Shaping a nanobody against a HicB family antitoxin

The target, a HicB family antitoxin from Chromatium okenii: MNTMIYRGYTAHVEYDERDQILFGRVLGIKAIIGFHGETVAELRQDFENAIDFMIEDCHKNGKNPEQPVDGKIMLDVPPEVHGAVLVAVQTAGTSLNQWAAKEPLIYLMFSTLPF

The starting binder, a nanobody of 126 residues: DVQLVESGGGLVQAGGSLRVSCAASGRISRAYIMGWFRQAPGKEREFVAAIIWSDGSTYYADSVKGRFTISRDSAKNTVYLQMNSLKPEDTAVYYCAAGGYFDPDTGTLPDYDAYWGQGTQVTVSS

Computed backbone of the complex, before any changes:
């Protein structure tokens, strides 16, 4: 898993071969926050600085910082999809939350949200 | 350090089109957000358009939506702003910027690791 966590915020991290540098981007908020470093230590420091700065910037502008994702999502699906999901959950002998967490549906729904 | 150099500004008649370019040099991070801001005489600098370097997502100020298009050429480390249907109120110095933080709700690019170009003048005559 290619992630870092600080103050409840999660970021995805990658290596960029073209520039031979590590970079990351914070997930699950509207604000766009990127960071980078030549080492893991530098990458983490830049990540932590970026989060601290975002929080300070929000306070300067009289705005509450966006909260980190809490793992809750509301979906509006066609009735036939809703029915199929309920049947699949019952057949698997699991819960809707556990079933949905193992399926790619959550990632597809994120791709259609405005952000 | 990253250096940003704008080009392509000039004088154009209302209703016309102009394309401005921003070439970035130095070490470019794919974590960067690049964009265009403008400042007319006697006014504060305002957001125009931004593009997320890593995935190409774009954002526009309401005043330019449908008329301006931001794009990128990753191989040349260059960002473009195509400005169509230009109006006299679009007259401003256009600044290229790059940074690690962008708030799409307010159109701010705070000065955390941000780099700014020197600007290019765009003048739209009536």
């Amino acid at each position: 898993m290619n992630t870092m966590i600080y103050r409840g915020y999660t970021a995805h991290v990658e290596y960029d071969e073209r520039d031979q540098i590590l970079f990351g981007r914070v997930l699950g908020i509207k604000a766009i926050i990127g960071f980078h470093g030549e080492t893991v230590a530098e990458l983490r420091q830049d990540f932590e600085n970026a989060i601290d700065f975002m929080i300070e910037d929000c306070h300067k502008n009289g705005k509450n910082p966006e909260q980190p994702v809490d793992g809750k999502i509301m979906l509006d699906v066609p009735p036939e999809v809703h029915g199929a999901v309920l049947v699949a959950v019952q057949t698997a002998g699991t819960s809707l939350n556990q079933w949905a967490a193992k399926e790619p549906l959550i990632y597809l729904m994120f791709s259609t949200l405005p952000f | 350090d990253v250096q940003l150099v704008e080009s392509g500004g000039g004088l154009v008649q209302a209703g016309g089109s102009l394309r401005v370019s921003c070439a970035a040099s130095g070490r470019i991070s794919r974590a960067y957000i690049m964009g265009w801001f403008r400042q007319a005489p006697g006014k504060e600098r305002e957001f125009v358009a931004a593009i997320i370097w890593s995935d190409g997502s774009t954002y526009y100020a309401d005043s330019v939506k449908g008329r301006f298009t931001i794009s990128r050429d990753s191989a040349k480390n260059t960002v473009y702003l195509q400005m169509n249907s230009l109006k006299p109120e679009d007259t401003a110095v256009y600044y290229c910027a790059a940074g690690g933080y962008f708030d799409p709700d307010t159109g701010t690019l705070p000065d955390y690791d941000a780099y700014w170009g020197q600007g290019t003048q765009v003048t739209v005559s009536s």

The site spanned strands, a loop and a helix of the target. The binder's CDR1 lay against strand residues including Asp16, Phe23 and His36, while CDR2 reached Arg25 and the loop residue Ile32. CDR3 paired with the target backbone at Ile32 and Gly34 and extended to Phe53, Met54 and Asp57 on the helix. Numbering runs sequentially along each chain and follows no antibody scheme. All structures and binding effects here were computed, and only experiments could confirm them. Each variant was built on the best design so far, the current lead, and compared with it.

The first variant was Gly100Tyr + Phe102Val + Asp113His, all in CDR3. Gly100 and Phe102 had made backbone hydrogen bonds to the target's Gly34 and Ile32, respectively. Phe102 also rested against Ile32, and Asp113 had no consistent partner. Taken together, the substitutions appeared to disfavor predicted binding. No reliable bound structure emerged, and the loss could not be assigned to any one change.

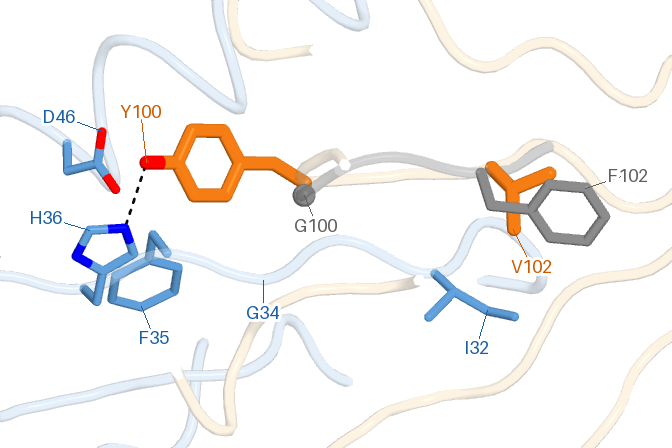
Gly100Tyr + Phe102Val near the target's Ile32, Gly34 and His36, with old side chains gray, new ones orange and target residues blue. Throughout, dashed lines are the polar contacts of just the one model drawn; some don't hold up in repeat predictions, and the text doesn't count them.

Tyr59Arg changed a CDR2 residue that only grazed the target's Ile32. The predicted outcome, with the current lead as the point of comparison, was a loss. The complex could not be modeled with confidence. A charge may suit this nonpolar neighbor poorly, though so faint a contact explains little.

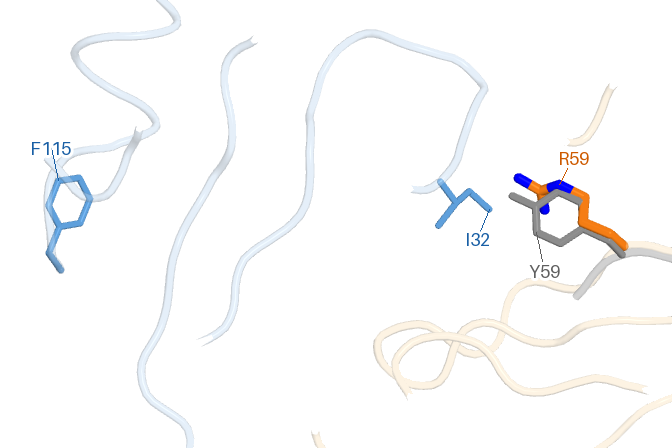
Tyr59Arg with the target's Ile32 and Phe115.

Tyr101Gly removed a CDR3 ring that lay against the target's Ile33, Phe53, Met54 and Asp57. Modeling suggested that the binder lost a great deal of affinity, and no dependable pose remained. The ring had probably anchored the loop in a largely hydrophobic patch between strand and helix, which glycine could not fill.

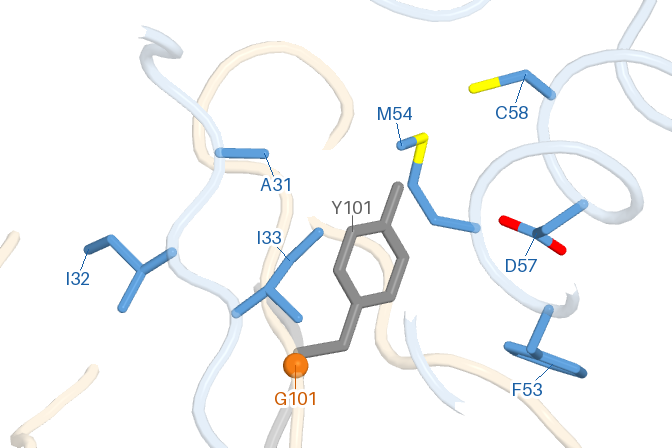
Tyr101Gly among the target's Ile33, Phe53, Met54 and Asp57.

Tyr112His altered another CDR3 ring, one that leaned on the target's Phe53. When it was introduced, predicted binding was left essentially unchanged, and the lead kept its tyrosine. Histidine still met Phe53, so a smaller ring apparently served for that contact.

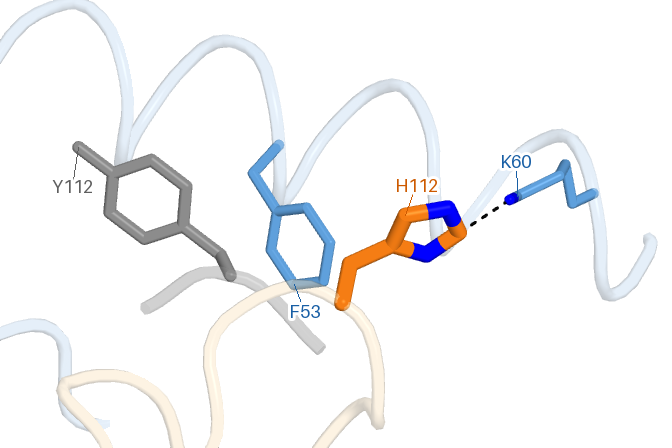
Tyr112His with the target's Phe53 and Lys60, the old binder superimposed on the new pose.

Tyr101His returned to the binder residue nestled among the target's Ile33, Phe53, Met54 and Asp57. For this variant, the computed strength of binding shrank, and its placement on the target was uncertain. Histidine is smaller and more polar than tyrosine, and presumably covered the hydrophobic patch less well.

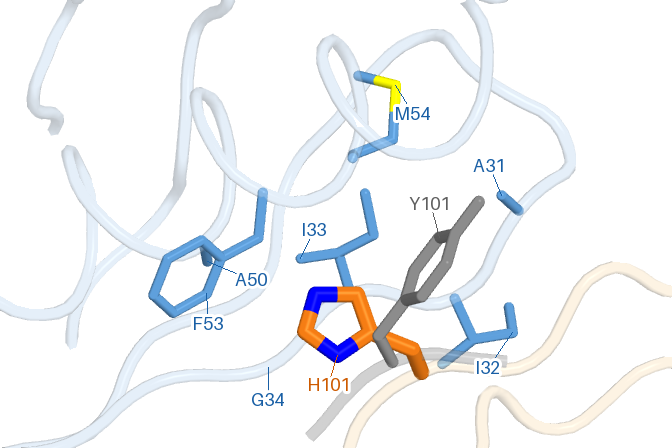
Tyr101His near the target's Ile33, Phe53 and Met54.

Phe102Glu + Thr108Pro + Tyr112Arg replaced CDR3 residues that, in that order, paired with the target's Ile32, brushed Asp57 and rested on Phe53. As a set, they appeared to disfavor predicted binding, and gave no trustworthy pose. Charges beside nonpolar residues or a proline constraining the loop could have been responsible, but their effects were inseparable.

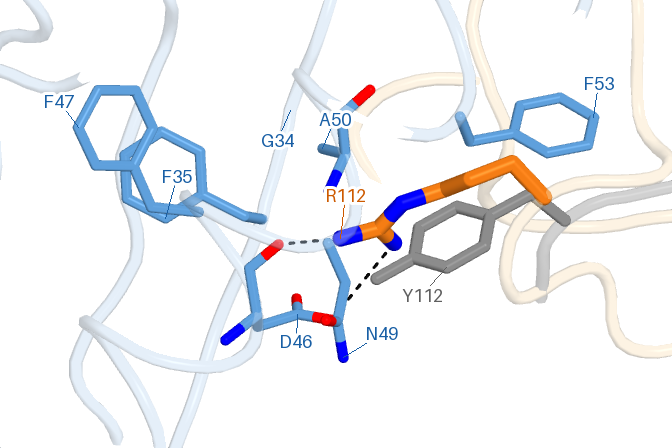
Tyr112Arg with the target's Asp46, Asn49, Ala50 and Phe53.

Pro104Ala changed a CDR3 residue that sat against the target's Lys30. Relative to the current lead, the computed outcome was a loss, with no well-defined complex to inspect. Proline restricts the backbone, so it may have held the loop in shape as well as supplying a contact.

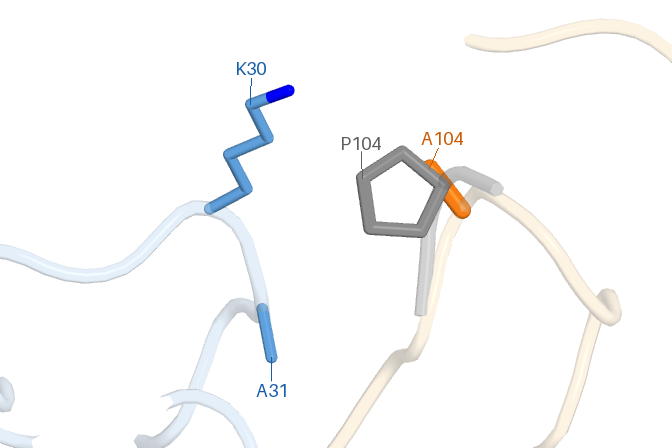
Pro104Ala beside the target's Lys30 and Ala31.

Asp113His was next tested alone, at a CDR3 position with no consistent target contact. Modeling suggested that the binder gained substantially in affinity, and this variant became the current lead. His113 formed a hydrogen bond to the target's Asp46. Elsewhere, the binder's Tyr112 bonded to the backbone of Ala50, and its Arg27 settled against Asp19. Exchanging a negative charge for a hydrogen-bond donor probably suited the acidic Asp46. The first variant had also contained this substitution, showing how companions can mask a useful change.

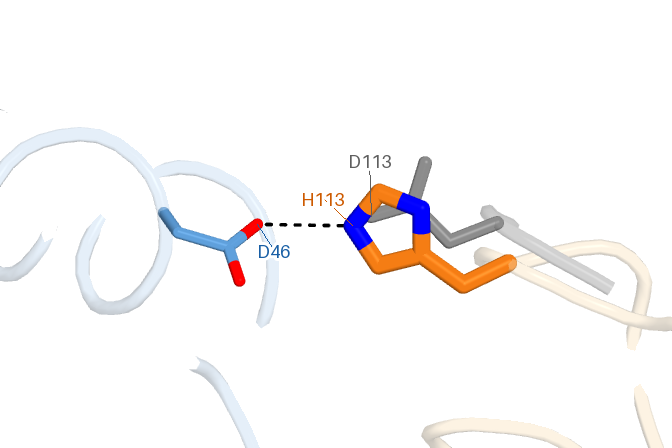
Asp113His with the target's Asp46.

Pro110Asn replaced a CDR3 proline that now lay against the target's Phe53 and Asp57. When it was introduced into the current lead, predicted binding was weakened. Asn110 kept the Phe53 contact and hydrogen-bonded to Asp57, but the binder's Tyr101 lost its contact with Asp57. In this setting, the new bond apparently did not repay the disturbance next door.

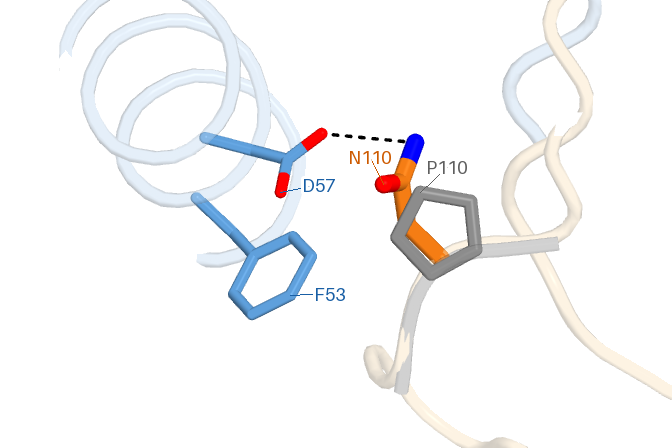
Pro110Asn with the target's Phe53 and Asp57.

Ile52Leu reshaped a CDR2 side chain touching the target's Arg25 and Ile32. The computed strength of binding persisted, and the lead was unchanged. Leucine kept only the Arg25 contact, suggesting some latitude in the shape of the aliphatic group here.

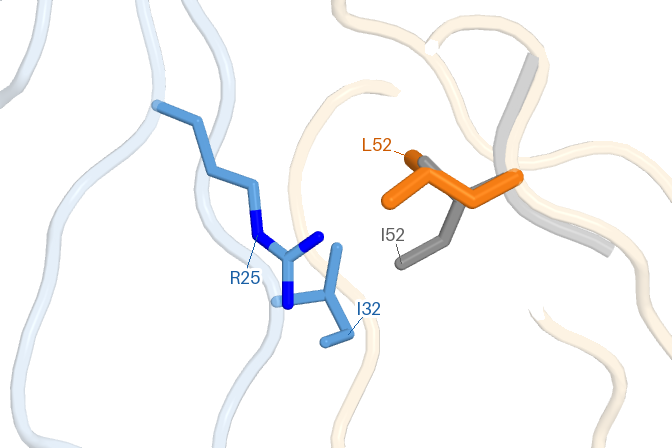
Ile52Leu with the target's Arg25 and Ile32.

Ser29Tyr enlarged a CDR1 residue resting on the target's His36. Taken on its own, it appeared neutral for predicted binding and was not kept. The ring touched Ile21 as well as His36, and the backbone of the binder's Ile28 bonded to the target's Arg18. These added contacts brought no evident benefit.

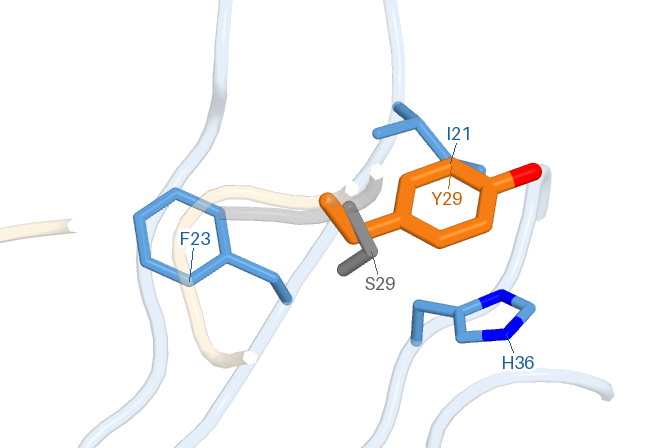
Ser29Tyr near the target's Ile21, Phe23 and His36.

Gly100Leu + Tyr101Arg + Phe102Leu rewrote the CDR3 stretch that paired with the target's Gly34 and Ile32 and filled the patch around Ile33 and Met54. The predicted outcome against the current lead was a large loss. Leu102 preserved the Ile32 contacts, but Leu100 lost the backbone bond to Gly34. Arg101 touched Ile33 and formed a salt bridge with Asp57 while giving up Phe53 and Met54, and CDR1 also lost contacts. Poorer strand pairing and hydrophobic coverage were both plausible causes, though neither was isolated.

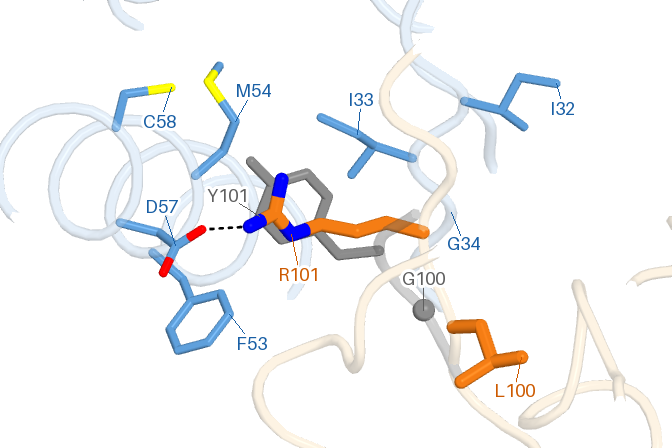
Tyr101Arg + Gly100Leu near the target's Ile33, Gly34, Phe53, Met54 and Asp57.

Tyr112Arg was then tested alone. In the current lead, the tyrosine lay along the target's Asn49, Ala50 and Phe53, hydrogen-bonding to Asp46 and to the backbone of Asp46 and Ala50. Modeling suggested that the binder lost much of its affinity. Arginine made a salt bridge with Asp46 and still touched Ala50 and Phe53, but the backbone bonds and the Asn49 contact vanished, as did some CDR1 contacts. A flexible charged chain probably fitted this helical surface less well than a ring.

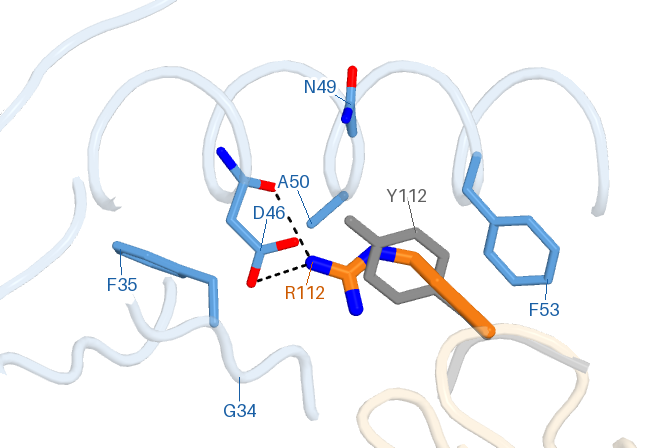
Tyr112Arg with the target's Asp46, Asn49, Ala50 and Phe53.

Ala31Lys lengthened a CDR1 residue touching the target's Phe23 and Gly34. When it was introduced, predicted binding stayed essentially the same, and the lead kept alanine. Lys31 formed salt bridges with the target's Asp16 and Asp19. However, the binder's Arg30 left Asp16 and Phe23 and approached the like-charged Arg18 of the target, so gains and losses may have canceled.

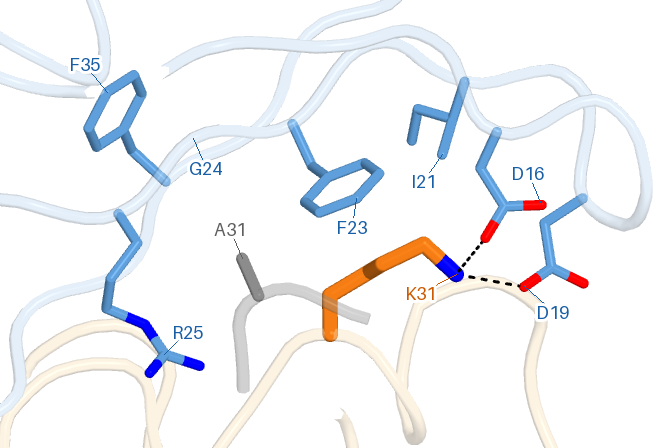
Ala31Lys near the target's Asp16, Asp19 and Phe23.

Gly100Arg added a side chain where CDR3 had only a backbone hydrogen bond to the target's Gly34. The computed strength of binding grew, and the variant became the current lead. Arg100 preserved that bond while adding a hydrogen bond to His36 and a salt bridge with Asp46, and CDR1 adjusted its contacts around His36. Arginine likely succeeded by reaching polar partners without breaking the strand pairing, something leucine had not done in its combined variant.

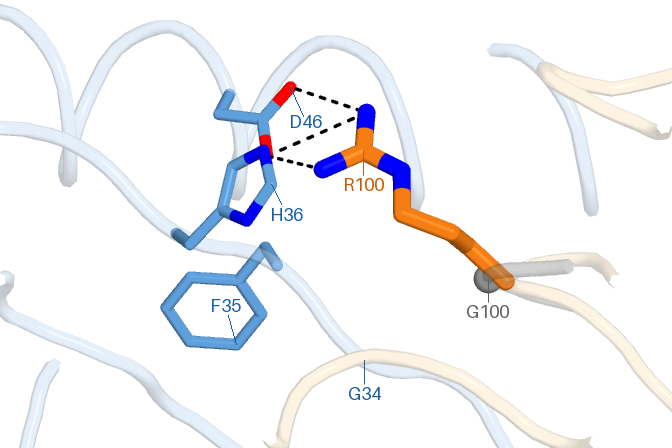
Gly100Arg with the target's Gly34, Phe35, His36 and Asp46.

Ile52Val + Leu109Val + Pro110Asn combined changes in CDR2 and CDR3. Ile52 had touched the target's Ile32, Leu109 had no lasting partner, and Pro110 had touched Phe53. Together they appeared to favor predicted binding, and all were carried forward. The new residues had the same partners as the old. Nearby, the binder's Tyr59 gained contact with Ile32 and its Asp111 with Phe53, while Tyr101 lost Phe53 and Phe102 stopped packing against Ile32. These exchanges did not clearly explain the gain, and no single substitution could take credit. Since Pro110Asn alone had been unfavorable in an earlier lead, context probably mattered.

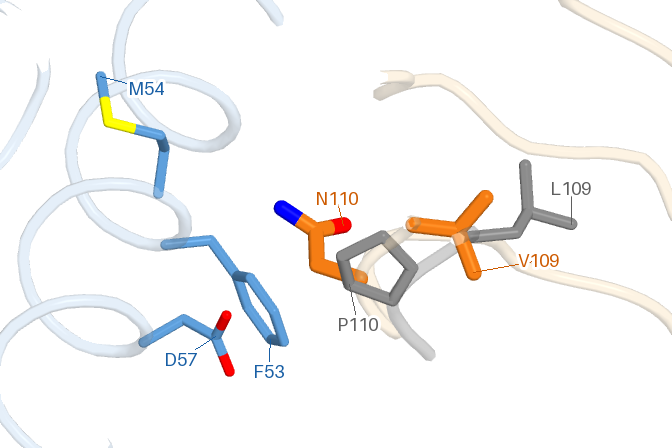
Pro110Asn + Leu109Val near the target's Phe53, Met54 and Asp57.

Asp111Glu extended the CDR3 residue that now rested on the target's Phe53. The predicted outcome, compared with the current lead, was a wash, and aspartate stayed. Glutamate only skimmed Phe53, suggesting that this contact contributed little.

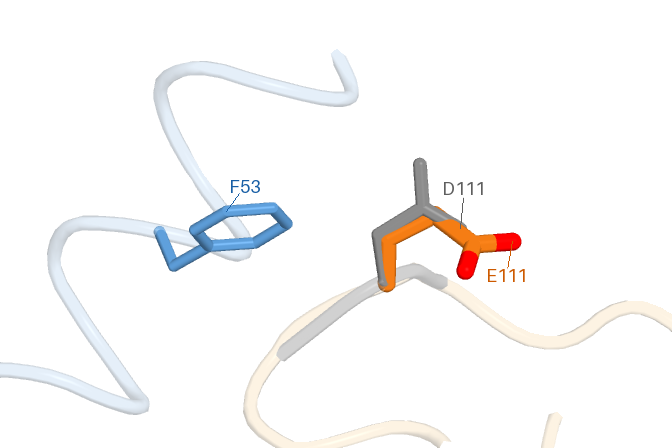
Asp111Glu beside the target's Phe53.

The best design overall carried Ile52Val + Gly100Arg + Leu109Val + Pro110Asn + Asp113His. It was predicted to bind far better than the starting nanobody, with a confidently modeled interface.

Its sequence: DVQLVESGGGLVQAGGSLRVSCAASGRISRAYIMGWFRQAPGKEREFVAAIVWSDGSTYYADSVKGRFTISRDSAKNTVYLQMNSLKPEDTAVYYCAAGRYFDPDTGTVNDYHAYWGQGTQVTVSS

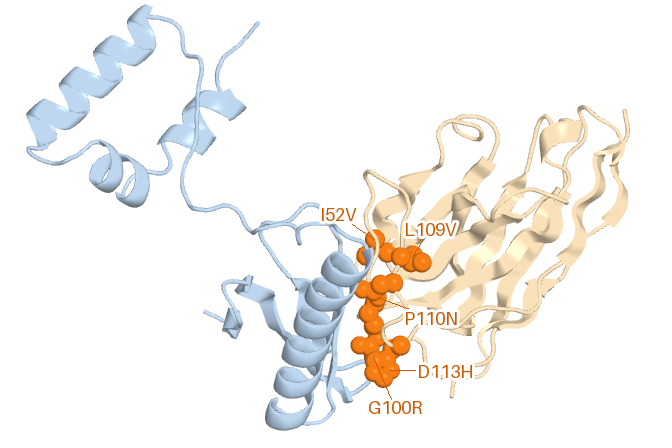
The final complex, with the target pale blue, the binder pale orange and the side chains that differ from the start as orange spheres.

The predictions favored a binder whose CDR3 carried the interface, pairing through the backbone of positions 100 and 102 with the target's Gly34 and Ile32. They favored tyrosine at 101 against the target's Ile33 and Met54, proline at 104 beside Lys30, and a ring at 112 along the helix by Phe53. Near the target's Asp46, they preferred arginine at 100 and histidine over aspartate at 113, although His113 showed no steady contact in the final model and may have helped chiefly by removing a negative charge. Binder positions 29, 31, 52 and 111 tolerated the changes tried, while 110 appeared to depend on context. The modeled results argued against shrinking Tyr101, replacing Pro104 with alanine, placing arginine at 59 or 112, and accepting a new salt bridge at the expense of ring packing or backbone hydrogen bonds.